Engineer: The site on the bacillithiol system redox-active protein YtxJ mixes polar loops with a few nonpolar side chains, so a binder must cover greasy surface while replacing the hydrogen bonds those loops make with water.

The target is: MNMTKVETIEELEVLVEKNEPYVLFKHSTTCPISHGAYTEFQAYCSEERAVPAYCLYVQDARDVSNRVAEQYSIKHESPQVLYIKDGMVVWNTSHWNIKKDALEENIK

The starting minibinder is: SELARLLEQIGQLWSELDLAEDDPQEYRRILRRLRRRIRQALAEAQREGNEEIVRQMRVFLRNNRRLRRRNRARMRREGLGGGDDDD

Predicted starting complex, target first:
């Protein structure tokens, strides 16, 4: 599995301060849409990618999830994928639109 | 399409549910709105013959019932009344 779990504000701050491109998946363990999206994201991460992948579990890291929305001025959705580059969200998708092929097409 | 709009509304309500985790009465209200939209999407998917969405909406209804039962139990533990919902 080629994704790293983000659990704390400190971990998020490292990513923000580094300011290199990354993709972040917001997973909701109570949302059945999110289980399908998680499978798609795992399939995307099963292959080598130039952009590093991270995930957070909203129920376990609500403070991190809220901070992401504030940091990048992006509406919270769950499930949600955010492609962050140059300190801003350059592409995002949510819910049923989180598909492996969409991730491949938009995260380069 | 009507089904696409319903699915978008369902997604938005799930996002709202995440934000209401600490408010059991609001959580209950959102779960009820979710149930209504899921039933509507199920009916629409049945009319369109979209068997995949039918299957998903049935899973969503079972999940919704489970969450309502858990929230009802939480409300009773916290003294918030915990009205009944059908399963």

How do they meet?

Analyst: Binder helix 1 lays W14 against target T30 through I33, while its S15 and D18 form hydrogen bonds to the loops. From helix 3, F60 covers target P32, I33 and W96. All structures here, and all verdicts on binding, are computed rather than measured. Each step mutates the template, the best binder so far.

Engineer: Is the D18L/R70P variant worth synthesizing if my goal is tighter binding?

Analyst: No, it is predicted to bind far worse. No reliable bound arrangement emerges. Leucine cannot replace the hydrogen bonds from D18 to target S28, Q59 and S78, and proline may distort helix 3 where R70 grazes target T30. Either could be responsible.

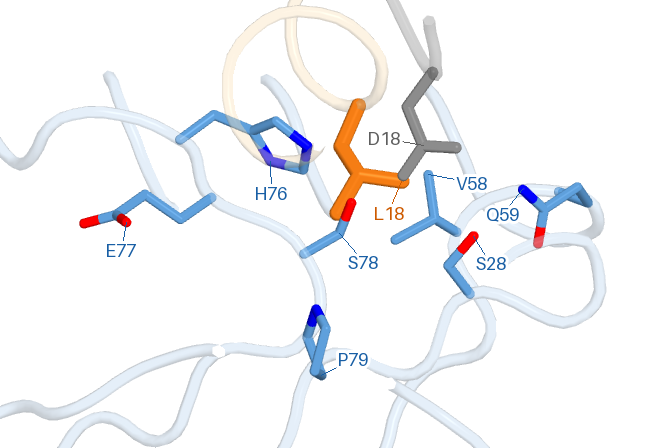
D18L overlaid on the template's pose near target S28, Q59 and S78, with the old side chain gray, the new one orange and the target's residues blue. In every panel, a dashed line is a polar contact in that particular model; the text goes by what most predictions agree on, which may be fewer bonds.

Engineer: Is binding diminished in the L61I/N63Q variant?

Analyst: No; predicted binding is greatly enhanced, and this becomes the template. Q63 keeps the hydrogen bond to the backbone of target T30 and also reaches target P32. Binder L67 settles against T30, while I10 leaves target W96. Position 61 has no lasting contact either way, so glutamine's extra length is a plausible cause, though not an isolated one.

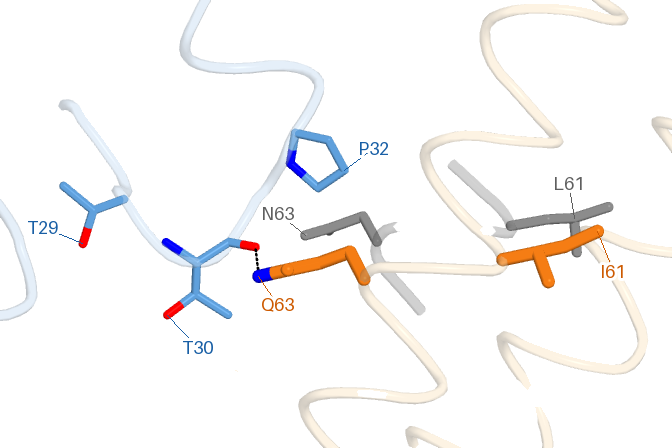
N63Q and L61I, with target T29, T30 and P32.

Engineer: Is the interaction likely to be reinforced by L7I/M57L/L67I?

Analyst: No, it is expected to be severely undermined, with no dependable placement on the target. In the template, L7 rests on target W96, M57 brushes it, and L67 meets target T30. Rebranching these side chains may spoil the fit despite their staying nonpolar, but the effects cannot be separated.

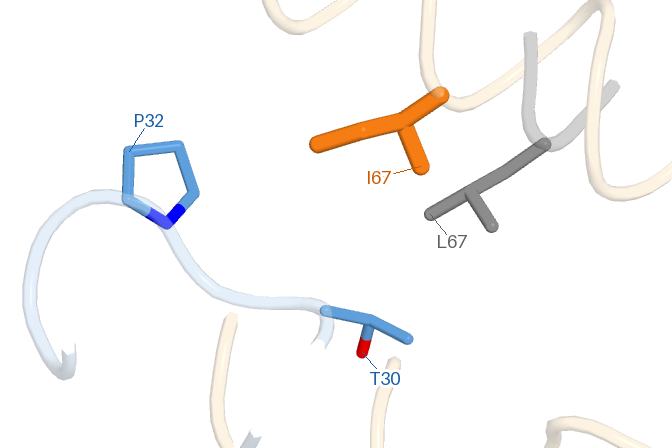
L67I beside target T30 and P32.

Engineer: Evaluate W14Y/R62A: better binder, worse binder, or equivalent?

Analyst: Worse, by prediction. Y14 touches target C31, P32 and I33 just as tryptophan does, and the binder's position 62 has no stable contact before or after. Binder L67 loses target T30 while I10 regains target W96. The smaller ring may cover its patch less fully.

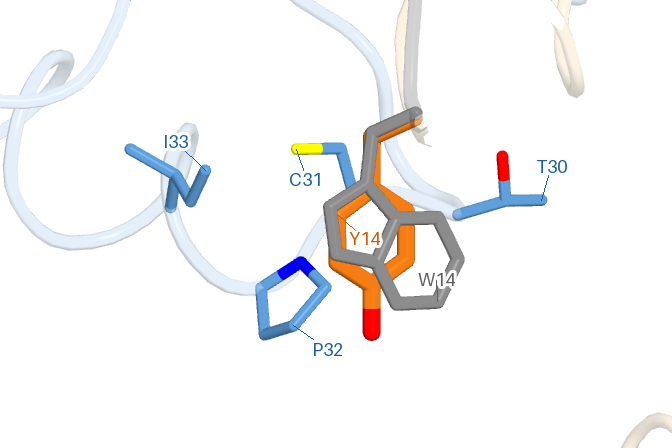
W14Y with target T30, C31, P32 and I33.

Engineer: Is S15T worth making for tighter binding?

Analyst: No, its computed binding is worse. Threonine retains serine's hydrogen bonds to target H95 and the S78 backbone, stays against target E77 and adds contact with H76. Binder D18 slips off target V58, but these small shifts do not clearly explain the decline.

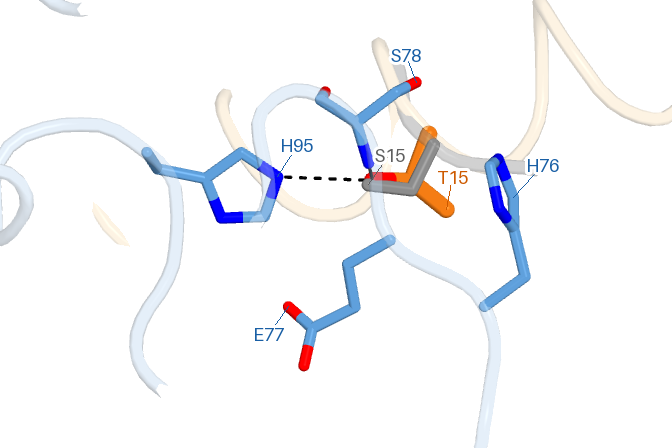
S15T among target H76, E77, S78 and H95.

Engineer: Does Q12F/S15G diminish binding?

Analyst: Yes, modelled binding is diminished. F12 leans on target K75 where glutamine made a hydrogen bond, and glycine lacks the hydroxyl that bonds to target S78 and H95. A new salt bridge from binder E16 to K75 apparently fails to compensate.

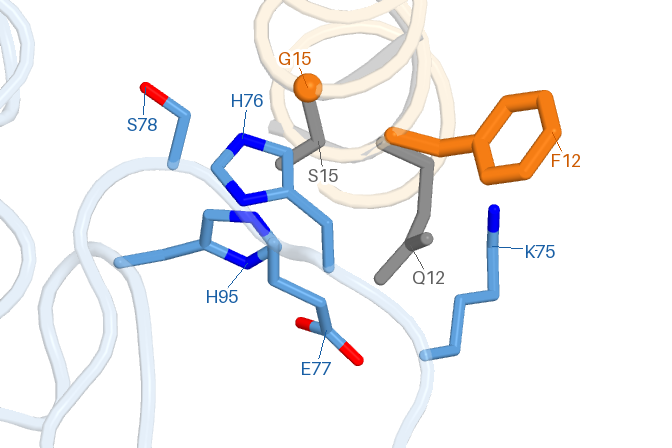
S15G and Q12F, with target K75, S78 and H95.

Engineer: Is F60H likely to reinforce the interaction?

Analyst: Yes, it is predicted to, and H60 enters the template. Histidine covers target P32, I33 and W96 as phenylalanine does. Binder I10 regains W96 and E21 forms a salt bridge with target R62, while binder W14 loses I33. A smaller, more polar ring may let the helices seat differently.

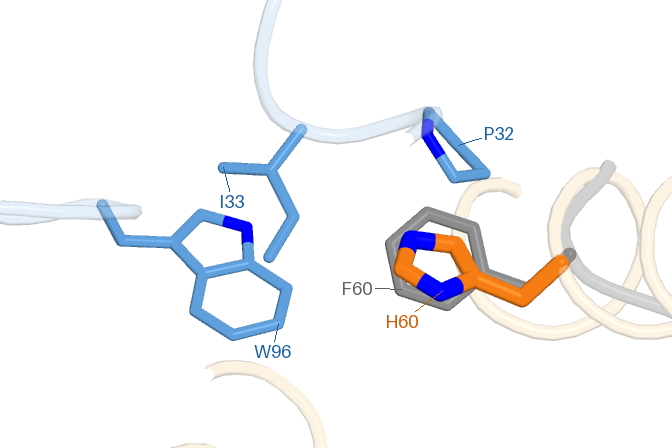
F60H against target P32, I33 and W96.

Engineer: Is G11N/Q12H/S15N better, worse, or equivalent?

Analyst: A far worse binder in the predictions. N11 presses on target H95 and W96, losing glycine's backbone hydrogen bond to H95. H12 gives up the bonds to target K75 and E77. N15 bonds to the backbone of target H76 and S78, but no longer to H95. Binder D18 gains a salt bridge with target R62, yet the disruption around H95 may outweigh it.

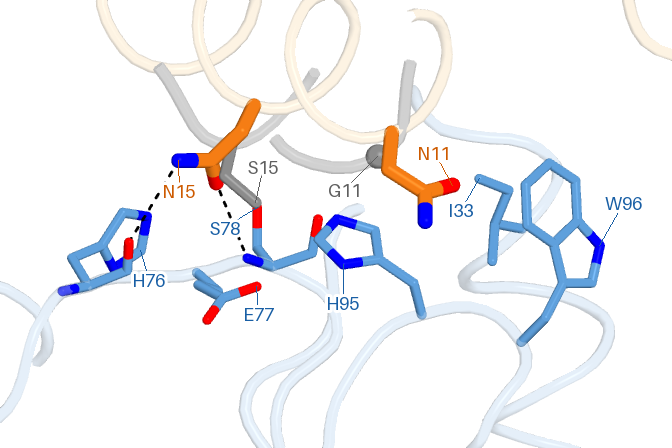
S15N and G11N, with target H76, S78, H95 and W96.

Engineer: Would E8D be worth synthesizing for a tighter grip?

Analyst: Probably not; predicted binding is about the same, so E8 stays. Neither acid holds a steady contact with the target, which may be why shortening the side chain matters little.

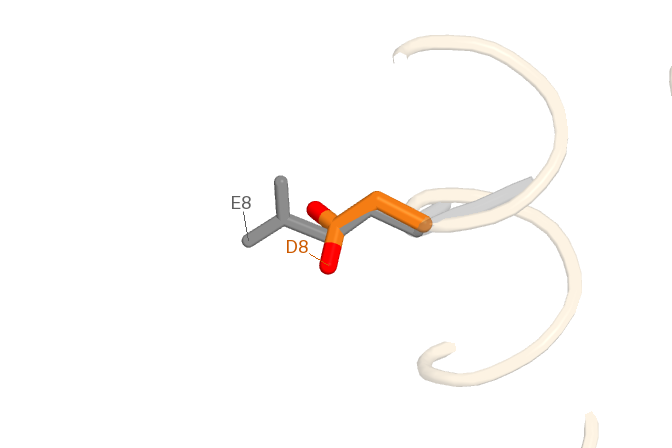
E8D, with no target residue near enough to draw.

Engineer: Is binding diminished by W14Y alone?

Analyst: Yes, it is computed to be weaker. Tyrosine keeps target C31 and P32 but trades T30 for I33. Binder D18 loses a hydrogen bond to target H76, and E21 its salt bridge with target R62. This isolates a preference for tryptophan, whose broader ring may help position the helix.

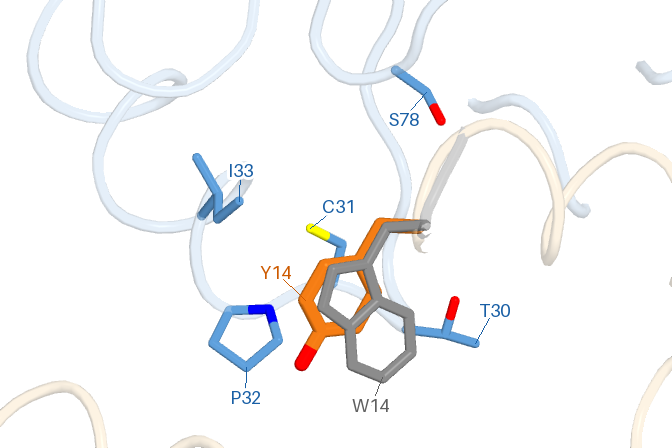
W14Y near target T30, C31, P32, I33 and S78.

Engineer: Should S15T/L17A/Q56K reinforce the interaction?

Analyst: Yes, reinforcement is predicted, and all three join the template. T15 keeps serine's contacts, and A17 drops a glancing touch on target T30. K56 loses a hydrogen bond to target W96 and sits near target K99, a like charge. Meanwhile, binder L7 gains a backbone hydrogen bond to W96, W14 regains target I33, and D18 bonds to T30 instead of target H76. Such reseating may explain the gain, but no single mutation earns the credit, especially as S15T alone fares worse on an earlier template.

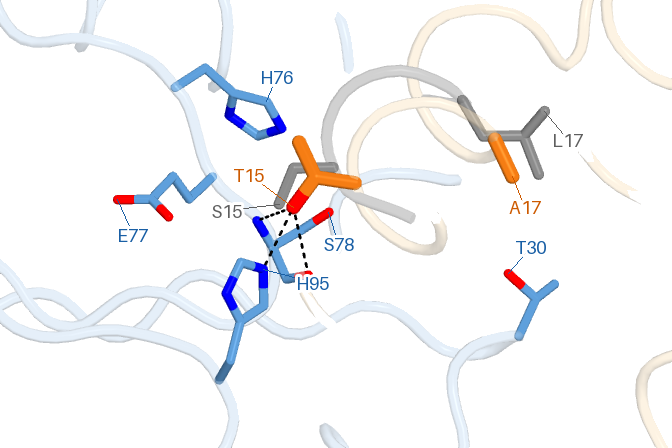
S15T and L17A, with target T30, E77, S78 and H95.

Engineer: Evaluate G11L/T15K/Q63L: better, worse, or equivalent?

Analyst: Predicted to be far worse, with no trustworthy complex. In the template, G11 and T15 bond to target H95, T15 also to target S78, and Q63 to target T30. Bulk at 11 and 15 may crowd the loops, and leucine at 63 has no amide to donate a hydrogen bond.

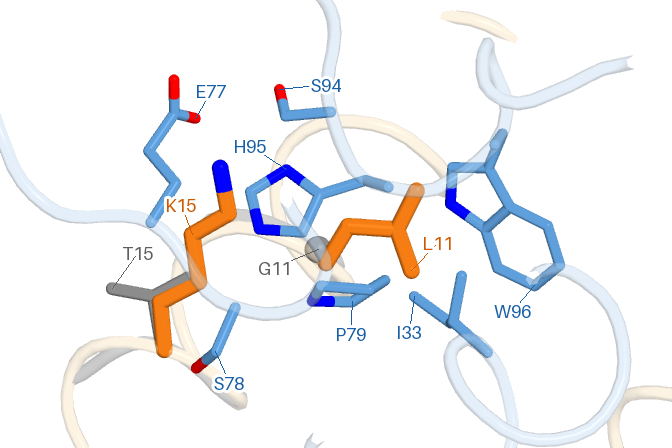
T15K and G11L overlaid on the template's pose, near target E77, S78, H95 and W96.

Engineer: Is Q12I/R70I worth making to tighten binding?

Analyst: Probably not; modelled binding looks unchanged, and the template stands. I12 gives up the hydrogen bond to target E77 and only skims H95, while position 70 stays out of contact. Binder D18 exchanges bonds to target S28 and T30 for a salt bridge with target R62. The Q12 bond seems dispensable here.

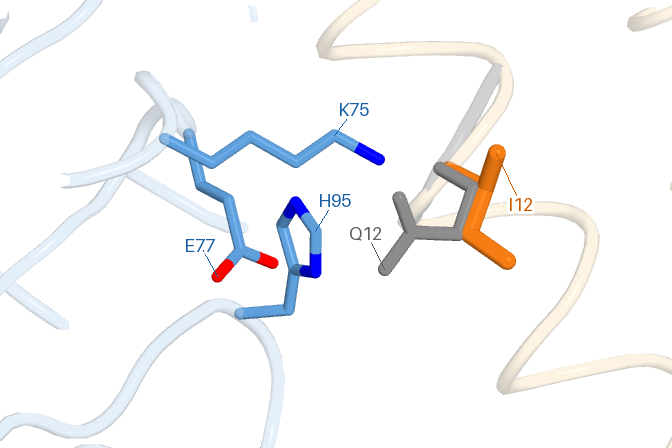
Q12I with target K75, E77 and H95.

Engineer: Is binding diminished in T15S/E44Q/H60N?

Analyst: Yes, it is expected to weaken. S15 preserves threonine's contacts, and position 44 makes none. N60 keeps target P32 but loses I33 and W96. Removing that ring is the likeliest cause, despite new polar contacts such as binder D22 pairing with target R62.

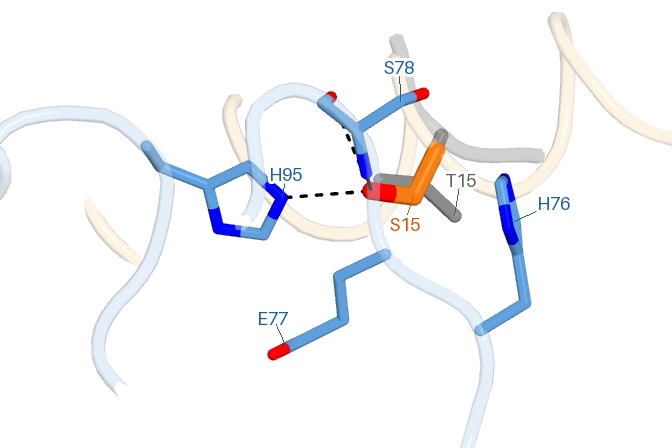
T15S among target H76, E77, S78 and H95.

Engineer: Is A17L/I61L/Q63N likely to strengthen the interaction?

Analyst: No, the prediction has it undermined. Positions 17 and 61 remain without steady contacts. The shorter N63 loses the hydrogen bond to target T30 and hardly reaches P32, and binder E21 loses its salt bridge with target R62. Reach at 63 again seems useful, though position 61 again changes with it.

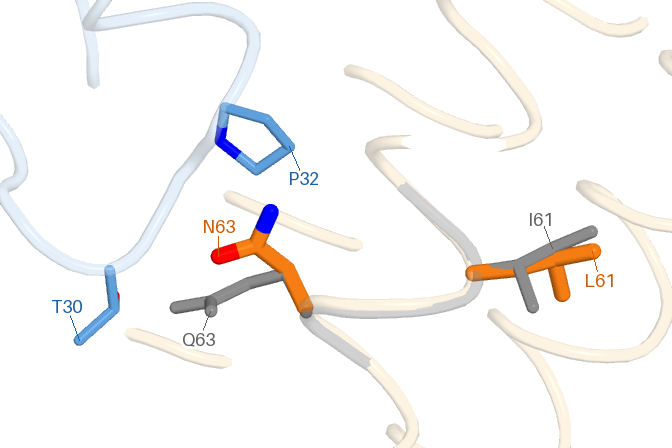
Q63N and I61L, with target T30 and P32.

Engineer: How does L7I/Q63E compare: better, worse, or equivalent?

Analyst: Far worse, as computed. I7 still touches target W96 but loses the backbone hydrogen bond to it. E63 stays on target P32 but loses the bond to the T30 backbone, plausibly because a carboxylate cannot donate one. Either loss could matter, even with binder I10 returning to W96.

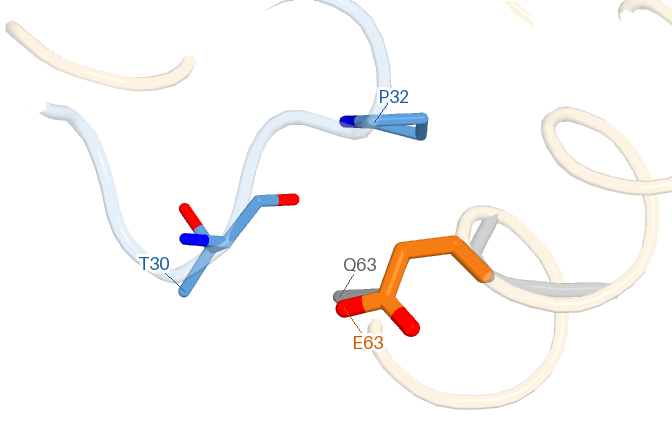
Q63E beside target T30 and P32.

Engineer: Which design is best overall?

Analyst: The template carrying S15T/L17A/Q56K/F60H/L61I/N63Q. It is predicted to bind far better than the start, with a confidently modelled interface.

Its sequence is: SELARLLEQIGQLWTEADLAEDDPQEYRRILRRLRRRIRQALAEAQREGNEEIVRKMRVHIRQNRRLRRRNRARMRREGLGGGDDDD

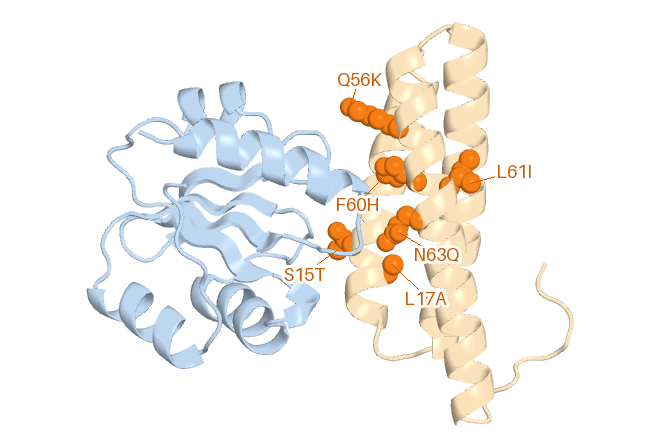
The whole final complex, with the target pale blue, the binder pale orange and side chains that differ from the start as orange spheres.

Engineer: What does this target want from a binder?

Analyst: On binder helix 1, the predictions favor tryptophan at 14 over target C31, P32 and I33, and a small hydroxyl side chain at 15 for target S78 and H95. They also favor keeping leucine at 7 against target W96, glycine at 11 beside H95, and aspartate at 18 among target S28, T30, Q59 and S78. On helix 3, they favor histidine at 60 across target P32, I33 and W96, and glutamine at 63 to reach the T30 backbone. Binder positions 8 and 12 look more forgiving.

Among these preferences, single mutations directly support W14 and H60; the others rest mainly on grouped changes. With that caution, the predictions argue against bulk at 11 or 15, isoleucine at 7, tyrosine at 14, a nonpolar residue at 18, proline within helix 3, losing the ring at 60, and shortening or removing the hydrogen bond donor at 63.